# Tuning a nanobody against a DUF4276 family protein

The target is a DUF4276 family protein from Longimicrobium sp., possibly just one domain of it: MSDVWIYVEGGGGKDSKDHLRQAFGQFLSGPRVAAREQRIRWRIVLCGSREQTYRMFQHRLQTQPDPGPVFLLVDADRPVSGTPREHLSGGETRWDLSFAGDRQCHLMVQVMESWFLADQAALVAFYGREFAAAQLSNRANVEEIPKQQVYESLDRATRNTRKGKYDKADHAPQILKNLDPERVRARAPHCNRLFEDLLKAIA

The binder is a nanobody, which starts as: QVQLQESGGGLVQAGGSLRLSCAVSGITVSSAVLYWYRQAPGKQRELVAIIHKDGEANYADSAKGRFTISRDNTKNTVYLQMDNLKPEDTAVYYCNALTRLLTYWGQGTQVTVSS

Computed backbone of the complex, before any changes:
């Protein structure tokens, strides 16, 4: 039985990692169910820091003679103009990814919270009536929204709600868990790329 | 099998209008997310408009207020109405569909806007 491994940036401690792992598992349930149908074991690892994510991904690929499908998923942190592997090899990240294929490297563009902007209904459901949807950017492609604007618009849209302004530790796992993947894939091309590459690897 | 075929492109003077059509087979347009993309010479392909399964639409800033995406479920067809066309709208326009699993692309139709 082969495995699919997905190494994901995020999580401050064990409980935070567990909550995010569950949320990513739910969001990626389409590929996860497909893997089960093919008798492929499904593994998501929340690695914490960006650098730890890189090292765990590298370690898996370099220590297994036939590792099966292994994927890296991290925030882009800026606009993406080339492939994810090229993006991560440049800028301030400057990773050596020569050991990995391009289709193994994936980005949340420009940050994980960009995905939340793609599904306003999920935000309304979480924050309730006081959610100020008009404060969010309404670009068709959410990846064009600068990182700073993503956070500022979430802050403005949520600060008068009963839950208070967006808090990554307390709110993100629940929001991510309940996002509609079709909405996010429609408005985030790199999210769609992730789904397609996972599904191809499982087939 | 899923097939998308664009039509309605051509040459038009600035300020004019065109309606692009995308005939879809193999899936029902109401069960997919449908898009129009465009690619000008020497530029990257860019998203123009989305129509979601529930009929909600989203637009790129360059299209907002001038272009309208719509669909006709009985003809299984998606449209892009383009008004007040400008020379910078010159591009190959592509229809694209996202199903639960995969994305499908059309072959494209050329739109040329003369000044």
């Amino acid at each position: 039985m082969s495995d699919v491994w997905i190494y994901v940036e995020g999580g401050g401690g064990k409980d935070s990692k567990d909550h995010l792992r569950q949320a990513f598992g739910q969001f990626l349930s389409g590929p996860r169910v497909a893997a089960r149908e093919q008798r492929i074991r499904w593994r998501i690892v929340l690695c914490g820091s960006r650098e730890q994510t890189y090292r765990m991904f590298q370690h898996r690929l370099q220590t297994q003679p036939d590792p099966g499908p292994v994927f890296l998923l991290v925030d882009a942190d800026r606009p993406v103009s080339g492939t994810p592997r090229e993006h991560l090899s440049g800028g301030e990240t400057r990773w050596d990814l020569s050991f990995a294929g391009d289709r193994q490297c994936h980005l949340m563009v420009q940050v994980m919270e960009s995905w939340f902007l793609a599904d306003q209904a999920a935000l309304v459901a979480f924050y309730g009536r006081e959610f100020a949807a008009a404060q969010l950017s309404n670009r068709a492609n959410v990846e064009e929204i600068p990182k700073q604007q993503v956070y500022e618009s979430l802050d403005r849209a949520t600060r008068n709600t009963r839950k208070g302004k967006y808090d990554k530790a307390d709110h993100a796992p629940q929001i991510l868990k309940n996002l509609d993947p079709e909405r996010v894939r429609a408005r985030a091309p790199h999210c769609n790329r992730l789904f397609e590459d996972l599904l191809k690897a499982i087939a | 099998q899923v097939q998308l075929q664009e039509s309605g492109g051509g040459l038009v003077q600035a300020g004019g209008s065109l309606r692009l059509s995308c005939a879809v087979s193999g899936i029902t347009v109401s069960s997919a997310v449908l898009y129009w993309y465009r690619q000008a010479p020497g530029k990257q392909r860019e998203l123009v408009a989305i129509i979601h399964k529930d009929g909600e639409a989203n637009y790129a800033d360059s299209a907002k207020g001038r272009f309208t995406i719509s669909r006709d479920n009985t003809k299984n067809t998606v449209y892009l109405q383009m008004d007040n066309l400008k020379p910078e709208d010159t591009a190959v326009y592509y229809c694209n569909a996202l199903t639960r699993l995969l994305t499908y692309w059309g072959q494209g139709t050329q739109v040329t806007v003369s000044s």

Positions are numbered sequentially along each chain, without an antibody numbering scheme. The site centers on a helical stretch of the target from E182 to L199, with loop residues S81, A140 and N141 nearby. The nanobody meets it mainly through CDR2 and CDR3.

All structures and effects here are model predictions, untested by experiment. Each mutant is built on and compared with the reference, the best design up to that point.

## 1. E to Y at position 56

The binder's E56, in CDR2, forms a salt bridge with the target's R183. With tyrosine there, the nanobody is predicted to bind much more weakly. The model finds no reliable pose, probably because a neutral ring cannot replace the charge pairing.

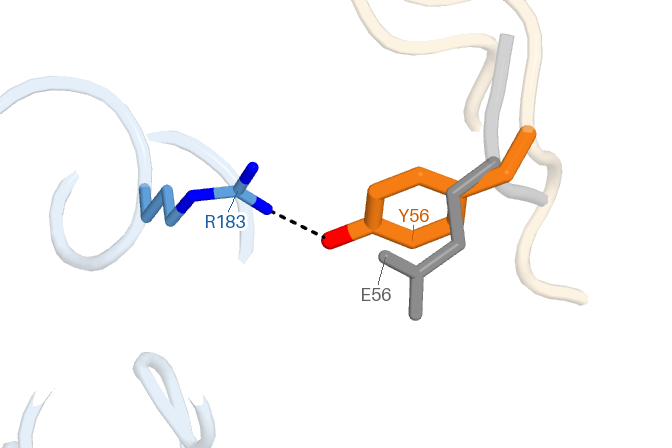
E to Y at position 56 beside R183, with the old side chain gray, the new one orange and target residues blue. Throughout, dashed lines are the polar contacts of just the one model drawn; the text goes by what most predictions agree on, which may be fewer bonds.

## 2. H to R at position 52

H52, also in CDR2, rests against the target's R183 and R187. Swapping in arginine is expected to hurt badly, and no convincing complex emerges. A positive charge between those arginines would likely be repelled.

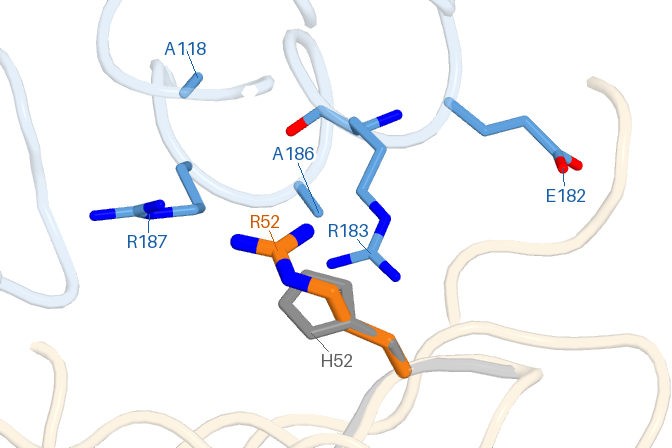
H to R at position 52, overlaid on the reference pose near target residues E182, R183, A186 and R187.

## 3. T to A at position 103

In CDR3, T103 hydrogen bonds to the target's N192 and E196, and its backbone also bonds to E196. Predicted binding is sharply reduced with alanine. The pose becomes uncertain, plausibly because alanine has no hydroxyl to offer these polar partners.

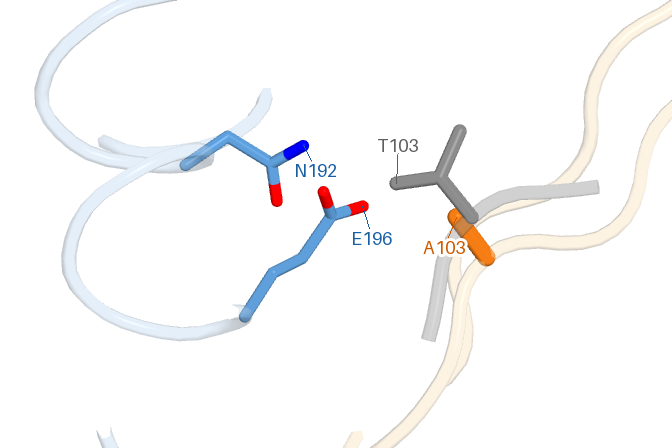
T to A at position 103, with the target's N192 and E196.

## 4. H to Q at position 52

Glutamine now replaces the histidine lying against the target's R183 and R187. This mutant is predicted to bind more weakly, and its placement is unclear. Glutamine avoids a positive charge but may miss the flat packing surface of a ring.

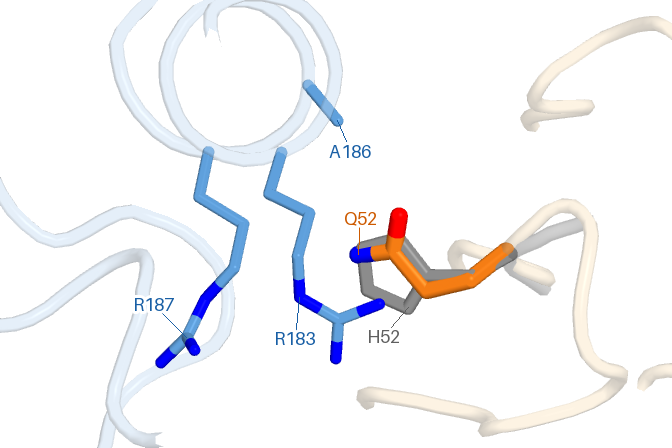
H to Q at position 52, with the target's R183, A186 and R187.

## 5. H to F at position 52

The same histidine, next to the target's R183 and R187, becomes phenylalanine. The swap is expected to help, and this mutant becomes the reference.

F52 touches the same arginines. A larger, nonpolar ring probably suits their long side chains and may add cation–π attraction. Elsewhere, the binder's L98 reaches the target's E182, and L101 reaches G30. In exchange, the binder's Y35 loses its hydrogen bond to the A186 backbone, N58 leaves R187, and T103 loses its backbone bond to E196.

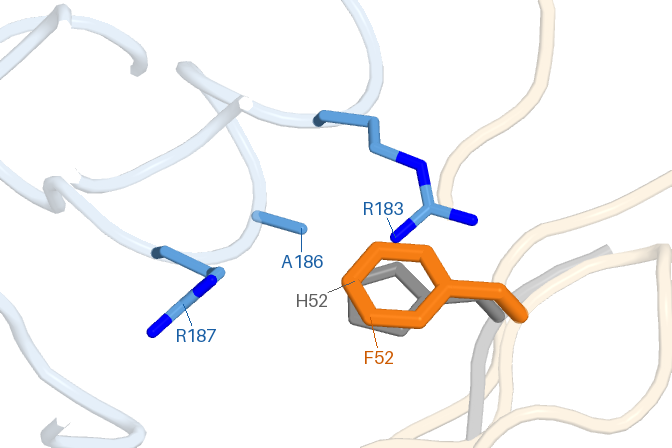
H to F at position 52, with the target's R183, A186 and R187.

## 6. N to D at position 58

N58 in CDR2 leans on the target's A140. Aspartate brings a steep drop in predicted binding, with no dependable pose. Although the target's R187 is nearby, a charge pressed against alanine may be costly to strip of water.

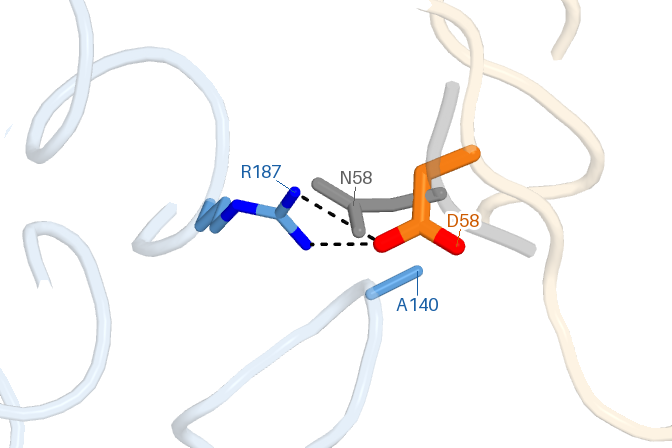
N to D at position 58, with the target's A140 and R187.

## 7. R to I at position 100

R100 in CDR3 uses its backbone to hydrogen bond with the target's E182 and R185. Isoleucine is expected to hurt. The R185 bond survives, but the E182 bond goes, and the binder's L101 slips off the target's G30. A side chain that branches close to the backbone may shift the loop.

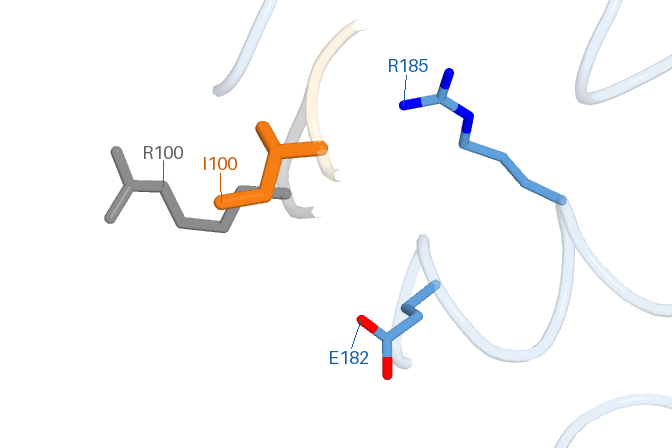
R to I at position 100, with the target's E182 and R185.

## 8. S to Q at position 31

S31 sits in CDR1 and makes no consistent contact with the target. With glutamine, predicted binding is essentially unchanged, so the reference stays. Q31 does not engage the target either. The binder's T103 shows a hydrogen bond to the target's N192 in this model, without evident benefit.

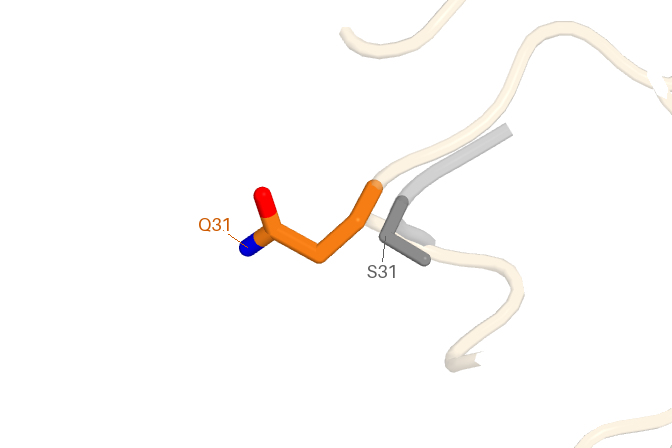
S to Q at position 31, with no target residue close enough to draw.

## 9. L to M at position 34

L34, another CDR1 residue, also lacks a stable target contact. Methionine leaves predicted binding about where it was and is not kept. It stays clear of the target too, and one hydrophobic side chain likely stands in for the other.

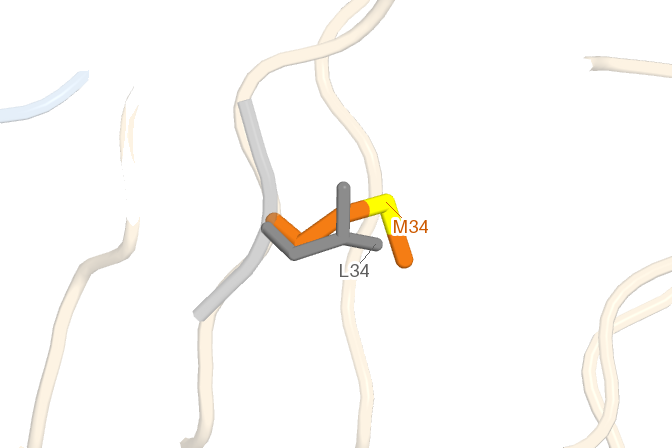
L to M at position 34, with no target residue near enough to show.

## 10. F to N at position 52

Asparagine replaces the phenylalanine packed against the target's R183 and R187. The mutant is predicted to bind far more weakly, and the model cannot settle on a pose. A short polar side chain presumably leaves the ring's space unfilled.

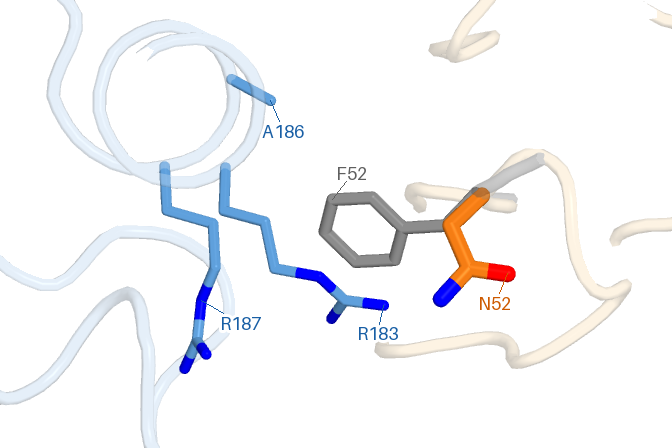
F to N at position 52, overlaid on the reference pose with the target's R183, A186 and R187.

## 11. L to Y at position 102

L102 lies in CDR3 but has no lasting contact with the target. With tyrosine, predicted binding is greatly improved. This mutant, carrying F52 and Y102, becomes the reference.

Y102 packs against the target's L199, and the binder's T103 hydrogen bonds to N192. That bond also appeared in mutant 8 to no effect, so the likelier explanation is that the longer aromatic side chain covers hydrophobic surface that leucine could not reach.

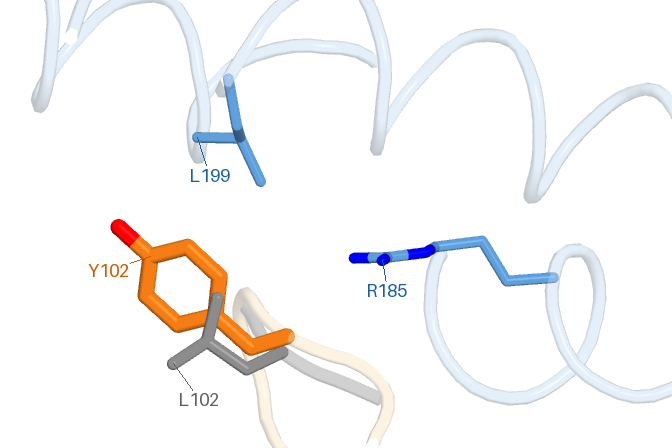
L to Y at position 102, with the target's R185 and L199.

## 12. L to K at position 98

L98 in CDR3 nestles against the target's E182, R185 and A186. Lysine is expected to hurt severely, and no trustworthy pose is found. Any attraction to E182 is probably outweighed by burying a positive charge beside R185.

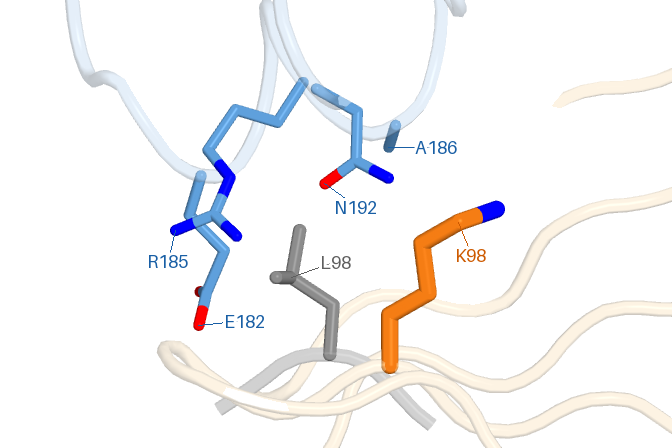
L to K at position 98, with the target's E182, R185, A186 and N192.

## 13. L to V at position 101

The binder's L101 touches the target's G30 and L199, while its backbone bonds to R185. Predicted binding is much reduced with valine.

V101 retains the backbone bond and the L199 contact but misses G30. The binder's Y102 also loses L199, while Y35 gains packing against A186. Leucine's extra length may both span this patch and keep the neighboring tyrosine seated.

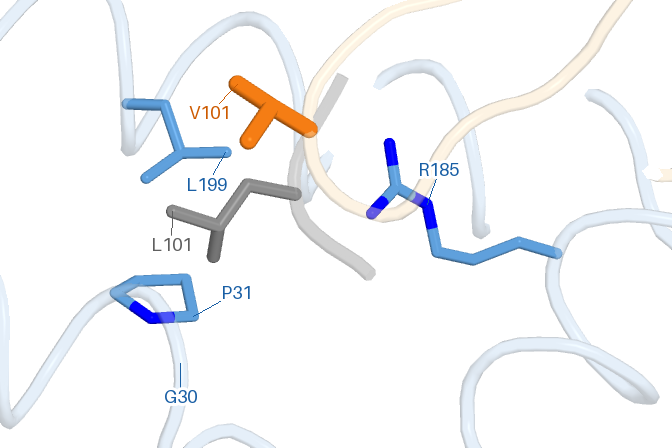
L to V at position 101, with the target's G30, P31, R185 and L199.

## 14. L to N at position 98

Asparagine takes over from the leucine that contacts the target's E182, R185 and A186. The nanobody is predicted to bind much more weakly, with no clear docking position. Since a neutral polar residue fares as poorly as lysine, this spot seems to need a hydrophobic side chain.

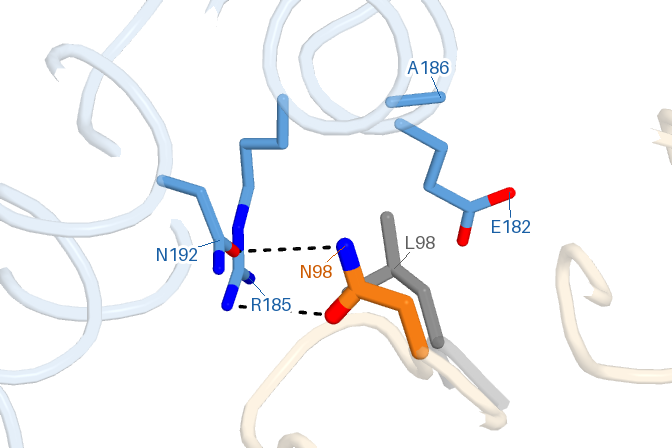
L to N at position 98, with the target's E182, R185, A186 and N192.

## 15. T to S at position 103

Serine replaces the threonine that hydrogen bonds to the target's N192 and E196. The swap is expected to hurt a great deal. S103 holds on to E196 but loses N192. Threonine's methyl group may orient the hydroxyl or add packing, though the contacts alone do not explain so large a drop.

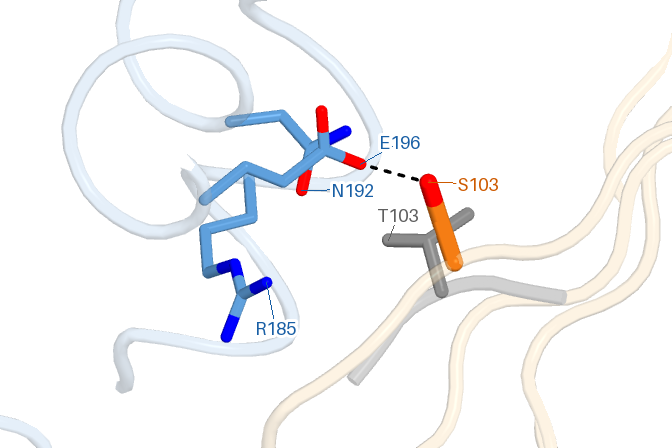
T to S at position 103, with the target's R185, N192 and E196.

## 16. F to H at position 52

F52, now touching the target's R183, A186 and R187, reverts to histidine while Y102 remains. Predicted binding falls substantially.

H52 contacts only R183. The binder's Y35 picks up A186 and N58 picks up R187, but T103 loses its bond to N192. The smaller, more polar ring apparently fills this spot less well, even with Y102 present.

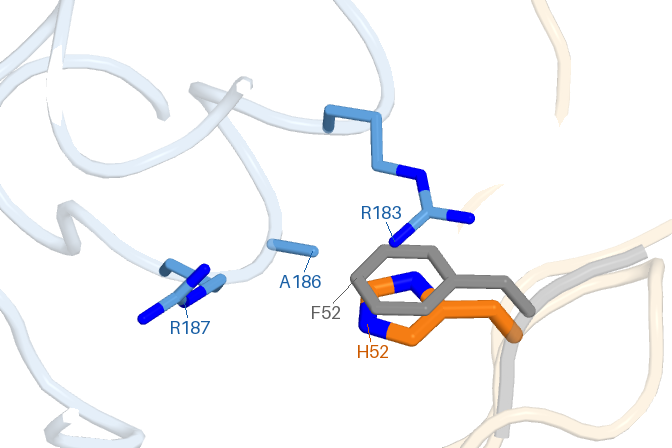
F to H at position 52, with the target's R183, A186 and R187.

## 17. E to L at position 56

Leucine replaces the glutamate paired with the target's R183. This mutant is predicted to bind far more weakly. L56 makes no sustained target contact. Together with the tyrosine result, this suggests that the negative charge is what counts here.

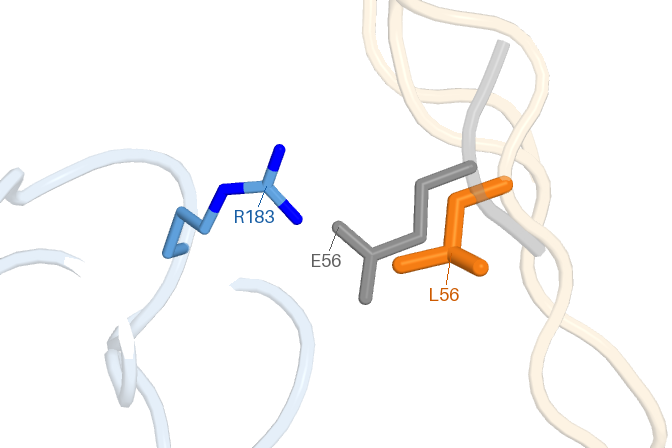
E to L at position 56, with the target's R183.

## What this target wants

The best design is mutant 11, which combines H to F at position 52 with L to Y at position 102: QVQLQESGGGLVQAGGSLRLSCAVSGITVSSAVLYWYRQAPGKQRELVAIIFKDGEANYADSAKGRFTISRDNTKNTVYLQMDNLKPEDTAVYYCNALTRLYTYWGQGTQVTVSS

It is predicted to bind much more tightly than the starting nanobody, and its interface is modelled with confidence.

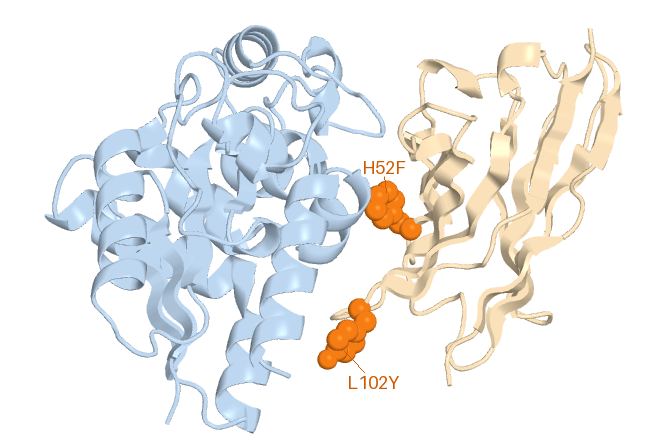
The final complex, with the target pale blue, the binder pale orange and the side chains that differ from the start as orange spheres.

In CDR2, the predictions favor a nonpolar aromatic ring at position 52, against the target's R183, A186 and R187. They also favor a negative charge at 56 for R183 and neutral asparagine over aspartate at 58. The binder's K53 and D54 form salt bridges with E182 and R183, and its framework residues Q44, L47 and D61 reach the target's loops, but none of these was varied.

In CDR3, the predictions favor leucine at 98 and 101 and tyrosine at 102, the last two sharing the target's L199. Arginine is preferred to isoleucine at 100, and threonine suits 103, facing N192 and E196.

The swaps to avoid, by these predictions, put polar or charged side chains at 52 or 98, remove the charge at 56, or trim 101 or 103. The CDR1 swaps at 31 and 34 make little predicted difference.